Interface replacements in a minibinder against a metallo-beta-lactamase domain protein

The target is a metallo-beta-lactamase domain-containing protein from Flavonifractor plautii.

Target sequence: MLEAGGRRLTCLPAPGHTPGQLCFWDESDGILFTGDHVLFDISPNITPWNGMEDALGCYLDSLRTVRGLPARLALPGHRRPGALAPRVDALLEHHARRLDELTAILRARPGSTAYEAAAHMTWNIRSRSWDDFPLAQKWFAVGECIAHLDHLRRQGRLQREQQDGVWHAWAL

Starting minibinder sequence: MTKEEMKKLLEKLEKEFADDKEFSEFLKFMLSQHDEIIPEETANDYKPVLKEIAKKLKKRRKKKR

This is the structural model for those sequences.
Amino acid sequence: MLEAGGRRLTCLPAPGHTPGQLCFWDESDGILFTGDHVLFDISPNITPWNGMEDALGCYLDSLRTVRGLPARLALPGHRRPGALAPRVDALLEHHARRLDELTAILRARPGSTAYEAAAHMTWNIRSRSWDDFPLAQKWFAVGECIAHLDHLRRQGRLQREQQDGVWHAWAL
Amino acid sequence: MTKEEMKKLLEKLEKEFADDKEFSEFLKFMLSQHDEIIPEETANDYKPVLKEIAKKLKKRRKKKR
């Protein structure tokens, strides 16, 4: 329990974006302070972290946990606020579509590495092609792809094999 | 490439690209979280991006000569 600005806040763990991500719940006013867990203009970056297996799975579970709160408003750490439940539903659907897209890529290109799969996924970048992506964006894309591959593997939807130190993936 | 080798490379690149604000800030971010963000088992999955970064460094060194 925290007190801040004349409010009593319940601290809620919401791992996923980072292992230590927290939300703060003001039950009296029905306000959830979401930090970087729920953002309304973008989805937070999901990448592998040491000590946190299935980063995407953790993120999705944390979304479902806060979804059940009777919040009338969600206030992110950055950017505009909004209605919690519809935004959580949109984020869950977004990642479900990304997992389906990745599965289709693996069926078309069996044994893809994370870099190869990321090159074929869709991204919200104004760059025209993968070859023209800014290097920072390629780095984050590969990390996001690894997190989605790990989640698919945990769901029993792909297998992987390491060849010369690099993971290759097959849809099951 | 080991995770420690990747850290040393990123440190060198951050110094070399200190005047490229966007790229330098990206490298600083990676260095601030290098132990936490990249599990050892997947470090090699980033190799193709690192090769592209190495090409950028080679072009920069030619310009400095």

All structures and effects described here come from computational predictions evaluated at the binding interface, not from measurements.

The mutant M6V+F26Y is predicted to bind worse than the parent sequence. In the parent, M6 in the binder's first helix touches target W139, and F26 in the second lies against target A136, W139 and F140. Tyrosine may struggle to bury its hydroxyl in this nonpolar patch, but the mutant has no reliable docking position from which to check.

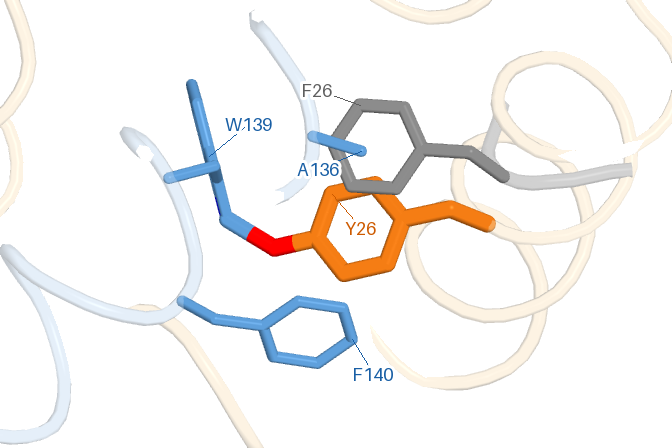
F26Y beside target A136, W139 and F140, with the old side chain in gray, the new one in orange and target residues in blue. Here and below, any dashes link polar atoms that lie close in one sampled model; only those that persist from model to model count as bonds in the text.

With F26L+T42M, predicted binding is about the same, so the parent sequence stays. The smaller leucine keeps target A136 but no longer reaches target W139 or F140. In the binder's third helix, methionine takes over threonine's contact with target I146. Either both replacements are tolerated or their effects cancel.

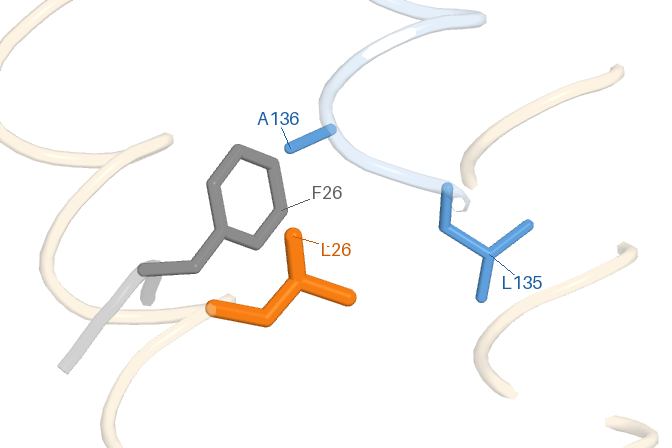
F26L near target L135 and A136, with the old binder laid onto the new pose.

The mutant Q33H+H34V is predicted to bind far better and becomes the parent sequence. Both positions lie in the binder's second helix, where Q33 only grazed target W49 and H34 had no stable partner. Neither new residue makes a consistent target contact, and binder D45 loses its hydrogen bond to the backbone of target W167, so the contacts do not explain the gain.

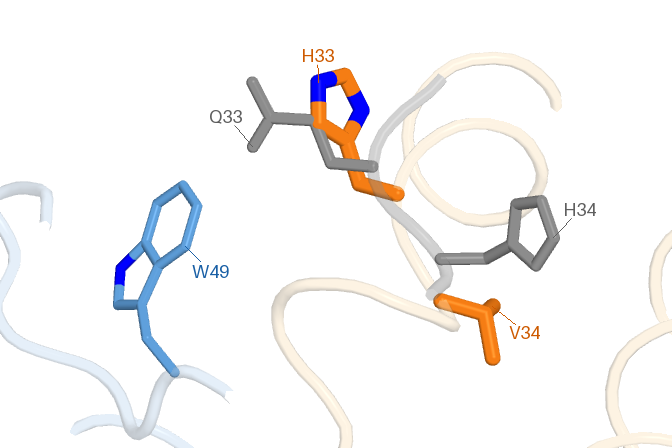
Q33H and H34V near target W49.

Combining M6L+F26Y is predicted to destabilize the complex severely, and the pair is dropped. The parent's contacts, M6 with target W139 and F26 with target A136, W139 and F140, again give way to an uncertain placement. Tyrosine at 26 is the common suspect, though both mutants containing it also replace M6.

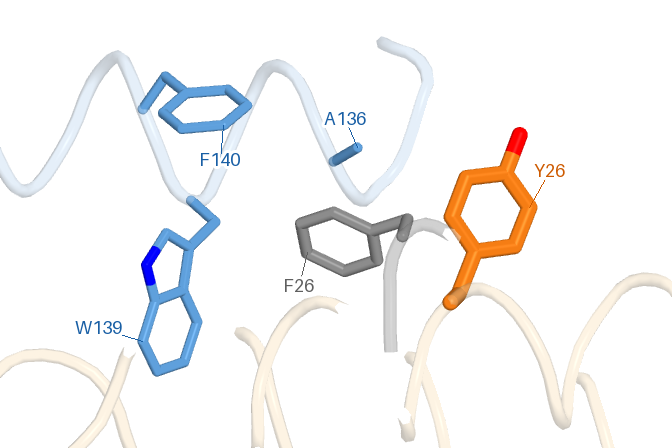
F26Y beside target A136, W139 and F140.

K3R+E52L leaves predicted binding essentially unchanged and is not kept. Binder position 3 just brushes target N50 with either residue. In the third helix, E52 made a hydrogen bond to target Y115 and a salt bridge to target K138. Leucine gives up both but still rests against target L135 and K138, while binder D45 regains its backbone bond to target W167. The salt bridge therefore appears dispensable.

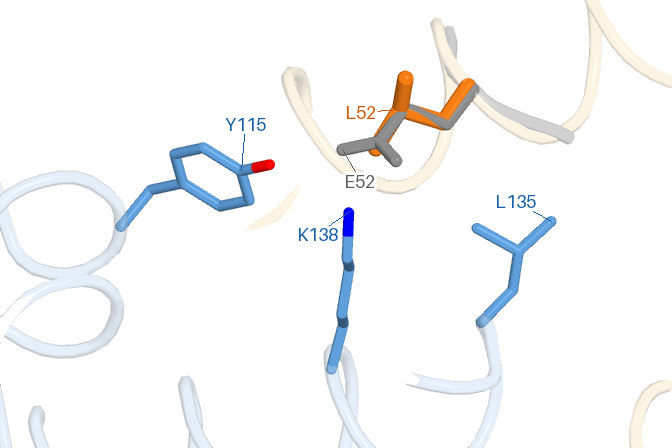
E52L with target Y115, L135 and K138.

The mutant F23L+F26V is predicted to bind worse than the parent sequence. Both replacements shrink aromatic side chains in the binder's second helix. L23 lets go of target L135, and V26 retains target A136 without W139 or F140. Since leucine at 26 lost the same partners at no net cost, the penalty may come from position 23 or from valine's poorer fit in a helix.

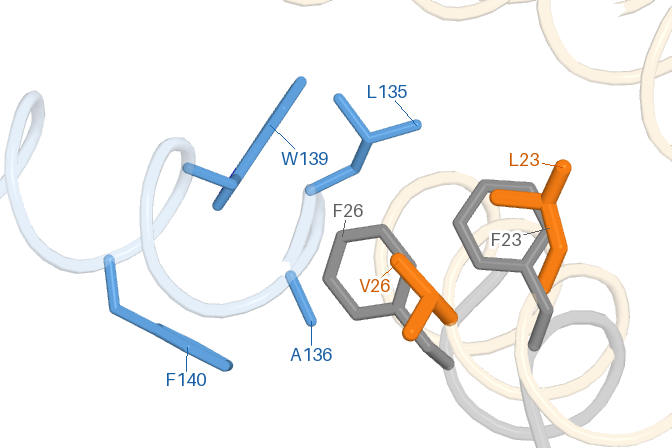
F26V and F23L with target L135, A136, W139 and F140.

For M30V+P48F+V49Y, the prediction is a strongly destabilized complex, and the parent sequence stands. Binder V30 keeps target W139 but loses F140. In the third helix, F48 adds target V166 to proline's contact with target Y115, while Y49 keeps valine's partners, target Y115, K138 and W139, and hydrogen bonds to the backbone of target L135. However, binder F26 and F29 also leave target F140. The new rings may prop the binder away from that patch, although the shorter V30 could equally contribute.

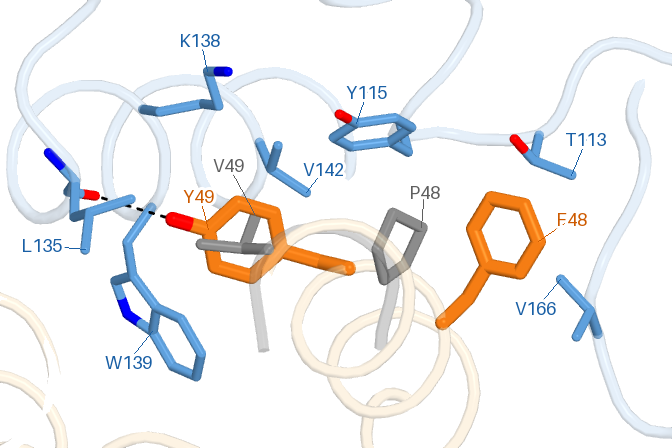
V49Y and P48F among target T113, Y115, L135, K138, W139, V142 and V166.

F29M+T42M is predicted to stabilize the complex, and this mutant becomes the parent sequence. M29, in the second helix, preserves phenylalanine's contact with target F140. Where T42 touched target I146, the longer, flexible methionine also reaches target P48 and D150. Nearby, binder F26 trades target W139 and F140 for L135, and binder V34 settles onto target W139. Better filling at 42 is a plausible cause, but T42M brought no net gain alongside F26L, so the credit belongs to the pair.

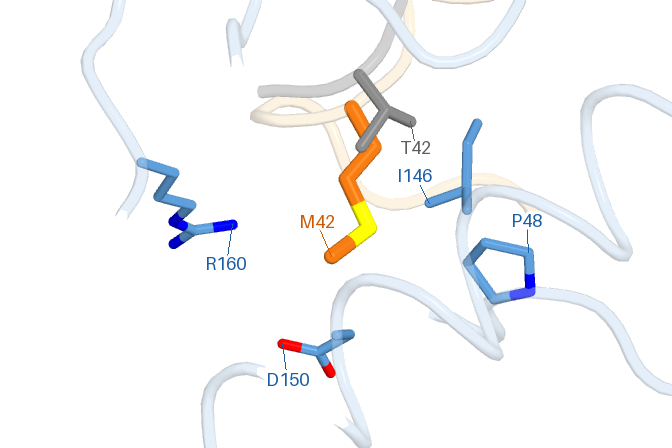
T42M with target P48, I146, D150 and R160.

The mutant P39L+E52R is predicted to bind much worse and is discarded. P39, in the loop between the binder's second and third helices, nestled against target P48, W49 and N50, of which leucine keeps only N50. R52 finds a hydrogen bond to the backbone of target D131, but loses the bond to target Y115 and puts a positive charge beside target K138. Repulsion and a looser loop could both be responsible.

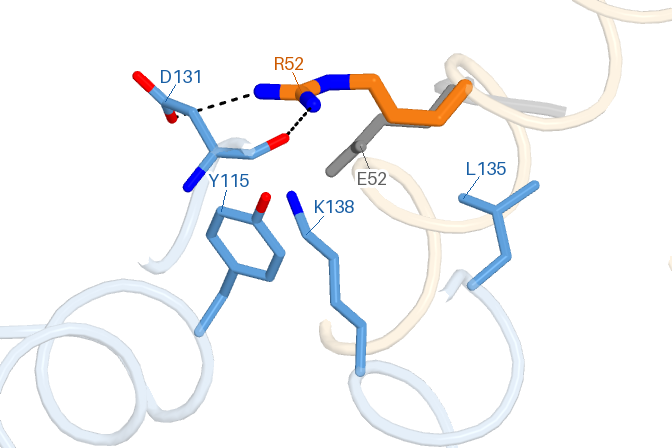
E52R with target Y115, D131, L135 and K138.

With E52N+I53T, the complex is predicted to be greatly destabilized, so neither replacement is kept. The shorter N52 still hydrogen bonds to target Y115 but loses target L135 and K138. T53 touches target L135, which isoleucine only skimmed, yet makes this part of the third helix more polar. Set beside the tolerated E52L, this suggests that covering the target's surface here matters more than the hydrogen bond.

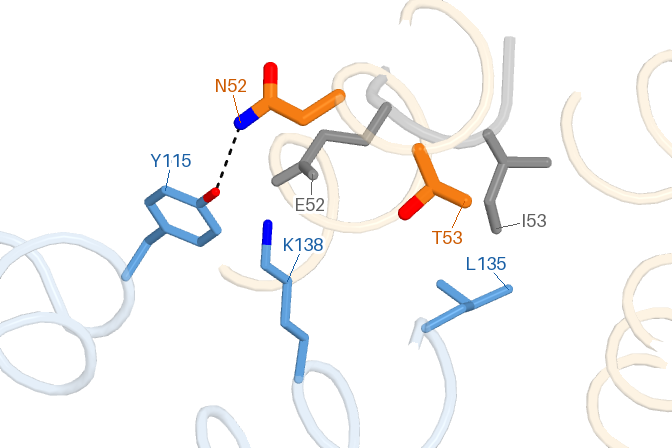
E52N and I53T with target Y115, L135 and K138.

The mutant P39L+Y46F+V49I is predicted to bind worse, leaving the parent sequence in place. The binder's loop loses target W49 when P39 becomes leucine. In the third helix, F46 lacks tyrosine's hydrogen bond to target T47 and its contact with target G143, though it holds target W139, V142 and I146. I49 adds target V142 to valine's partners. The loop is again a possible culprit, but no replacement is isolated.

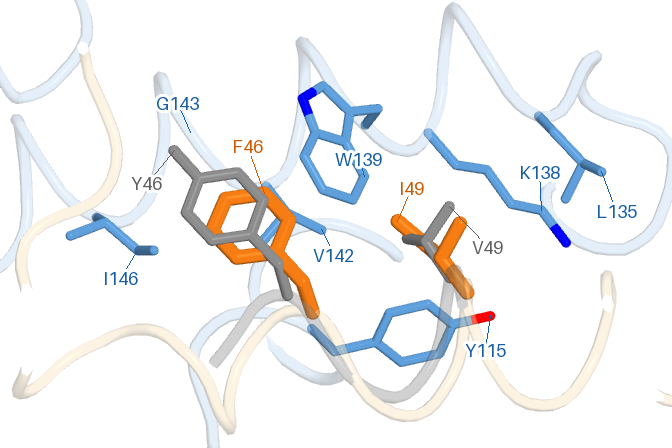
Y46F and V49I among target Y115, L135, K138, W139, V142, G143 and I146.

I38L+Y46F is predicted to bind about as well as the parent sequence, which is retained. In the loop, L38 gives up isoleucine's contact with target W139 and only grazes target N50. F46 loses the bond to target T47 but still covers target W139, V142, G143 and I146. The ring at 46 thus seems more important than its hydroxyl, which shifts suspicion in the previous mutant toward P39L or V49I.

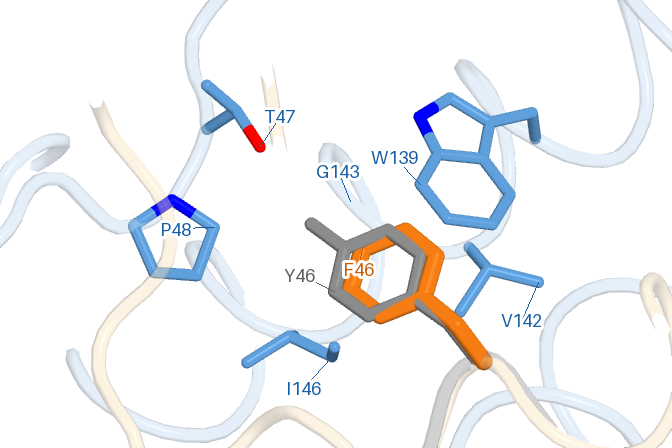
Y46F with target T47, P48, W139, V142, G143 and I146.

Predicted binding is far worse for N44M+E52R, and the pair is rejected. N44, in the binder's third helix, hydrogen bonded to the backbone of target G165, which a methionine side chain cannot do in the same way. Arginine again removes the acidic partner of target K138. No dependable arrangement emerges for this mutant, so both explanations remain conjecture.

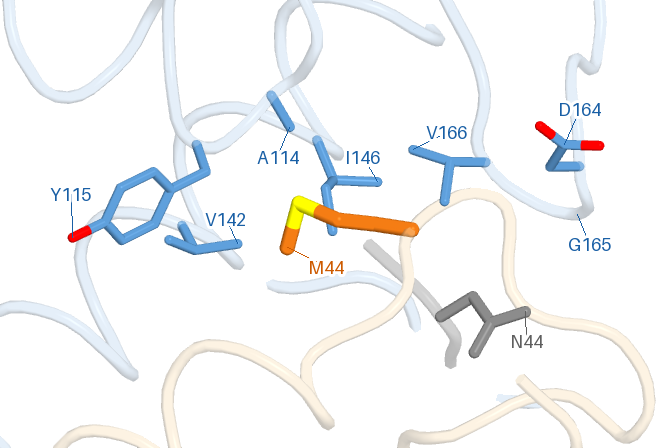
N44M near target A114, Y115, V142, I146, D164, G165 and V166, with the mutant laid onto the parent's pose.

The mutant P39N+E41Y is predicted to destabilize the complex sharply and is set aside. N39 abandons target P48 and W49 and hardly meets N50. Early in the third helix, Y41 leans on target W167, but the backbone hydrogen bond that E41 made to it is gone. Every mutant lacking P39 has fared worse, suggesting that proline's rigid ring shapes the loop for this surface, though it is never replaced alone.

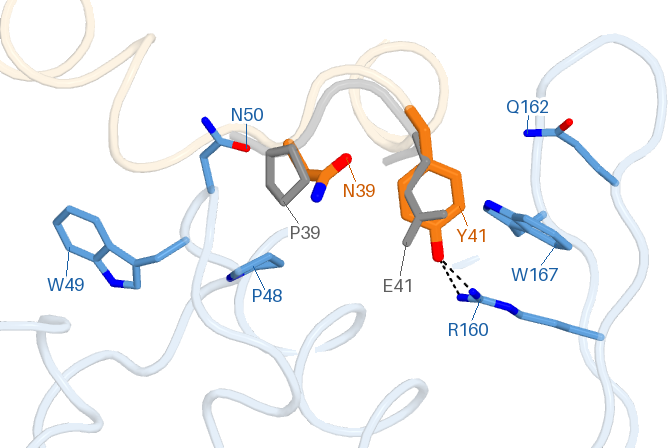
E41Y and P39N with target P48, W49, N50, R160, Q162 and W167.

E41T+L50V makes no appreciable difference to predicted binding, and the parent sequence continues. T41 preserves the hydrogen bond to target W167, as expected for a bond made through the binder's main chain. Binder position 50 only skims target W139 as either leucine or valine, so shortening it probably costs little.

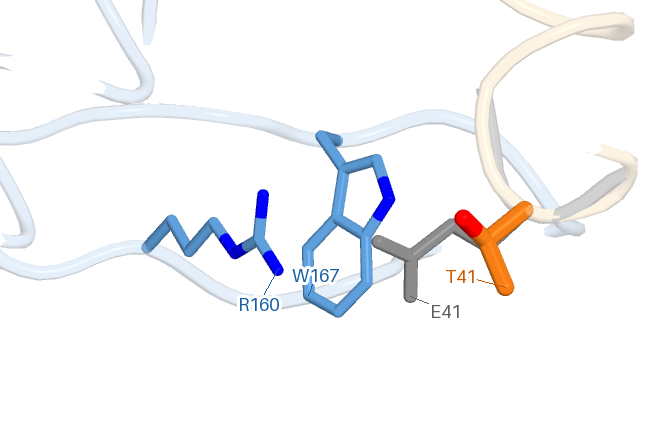
E41T near target R160 and W167.

The mutant Y46K+K56I is predicted to bind far worse and is not carried forward. K56, farther along the third helix, scarcely touched target L135, whereas Y46 bonded to target T47 and covered target W139, V142, G143 and I146. The mutant cannot be placed with confidence. Exchanging a ring for a charged chain on that largely nonpolar surface is the likelier cause.

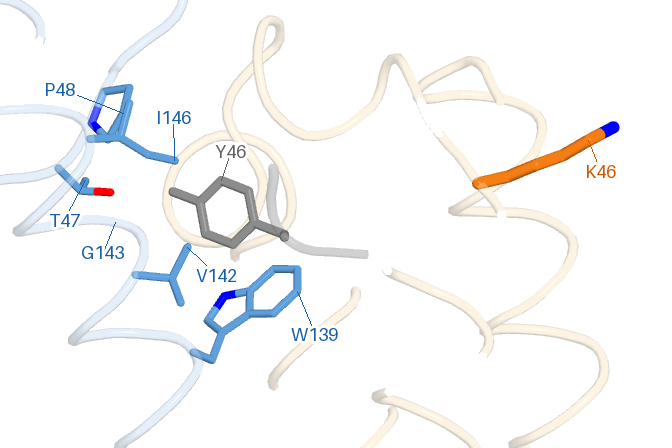
Y46K with target T47, P48, W139, V142, G143 and I146, the mutant laid onto the parent's pose.

N44S+E52H+K56T is predicted to bind better and becomes the parent sequence. S44 keeps the hydrogen bond to the backbone of target G165 and adds one to target Q162. H52 lies against target Y115 and hydrogen bonds to target K138 in place of the salt bridge, while T56 closes onto target L135. Binder K47 also engages target D164 and V166, although binder E41 and D45 lose their bonds to target W167. The third helix appears to reseat itself, with no single replacement clearly responsible.

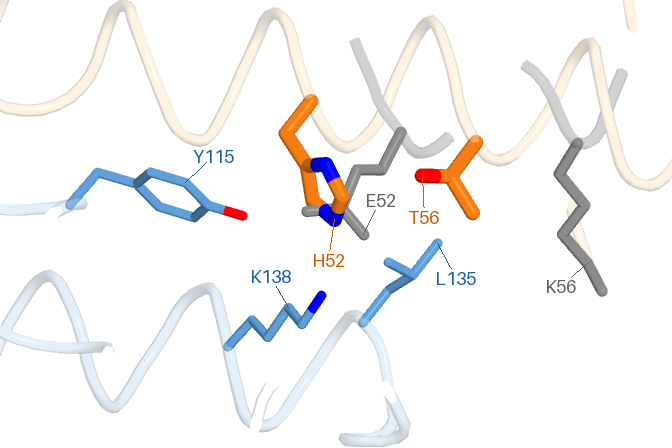
E52H and K56T with target Y115, L135 and K138.

With I37F+S44Q, the complex is predicted to be destabilized, and the parent sequence stays. At the end of the second helix, F37 keeps isoleucine's contact with target W49 and its backbone pairing with target N50. Q44 still bonds to target Q162 and touches target W167, but loses the backbone of target G165. That backbone may be best reached by a short polar side chain such as serine or asparagine.

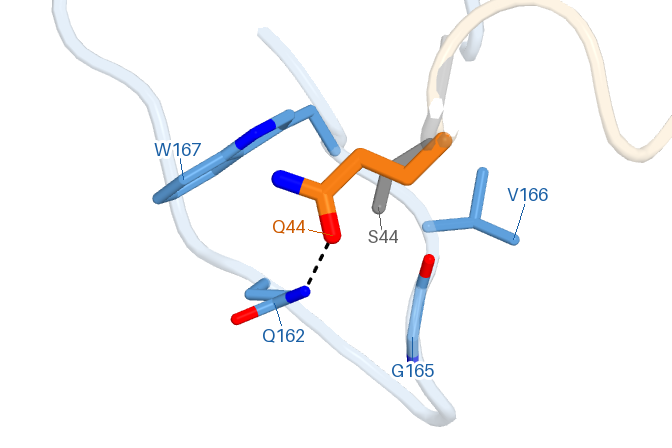
S44Q with target Q162, G165, V166 and W167.

The mutant M1F+I53V is predicted to bind much like the parent sequence and is not adopted. At the binder's N terminus, F1 rests on target G165, which methionine only brushed. V53 keeps target L135 but loses isoleucine's contact with target W139. These small shifts may offset each other.

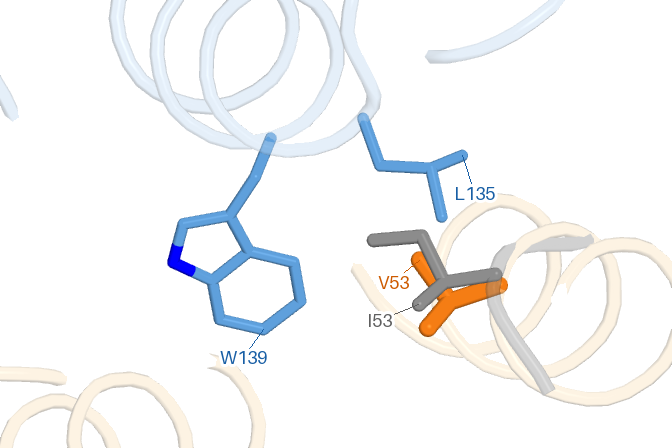
I53V with target L135 and W139.

The best design carries F29M+Q33H+H34V+T42M+N44S+E52H+K56T. It is predicted to bind far better than the starting minibinder, with a confidently modelled interface.

Final sequence: MTKEEMKKLLEKLEKEFADDKEFSEFLKMMLSHVDEIIPEEMASDYKPVLKHIAKTLKKRRKKKR

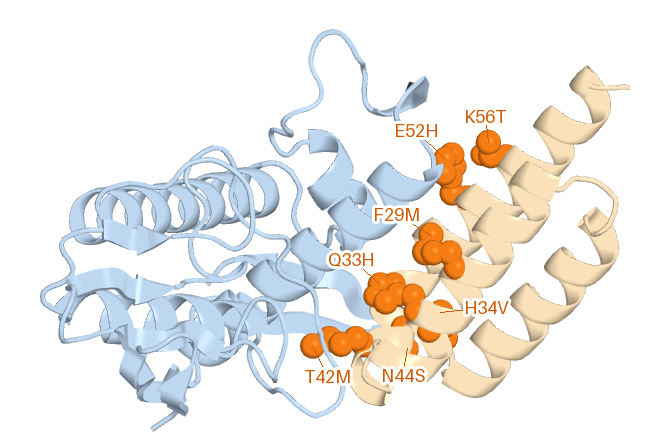
The whole final complex, with the target in pale blue, the binder in pale orange and side chains that differ from the start as orange spheres.

The predictions favor a binder that covers the target's nonpolar patch around L135, W139, F140 and I146. Binder M30, V34, I38, Y46, V49 and I53 surround target W139, and H33 hydrogen bonds to it in the final model. Position 46 favors an aromatic ring, with the hydroxyl apparently optional. Methionines at 29 and 42 suit target F140 and I146, phenylalanine or leucine fits at 26, and proline at 39 holds the loop against target P48, W49 and N50.

Around that core, the predictions favor a short polar residue at binder position 44 to reach the backbone of target G165. Position 52 accepts histidine, glutamate or leucine, each of which stays in contact with target K138. The features to avoid, all inferred from combined replacements, are tyrosine or valine at 26, lysine at 46, arginine at 52, loss of proline at 39, long side chains at 44, bulky rings at 48 and 49, and small polar residues at both 52 and 53.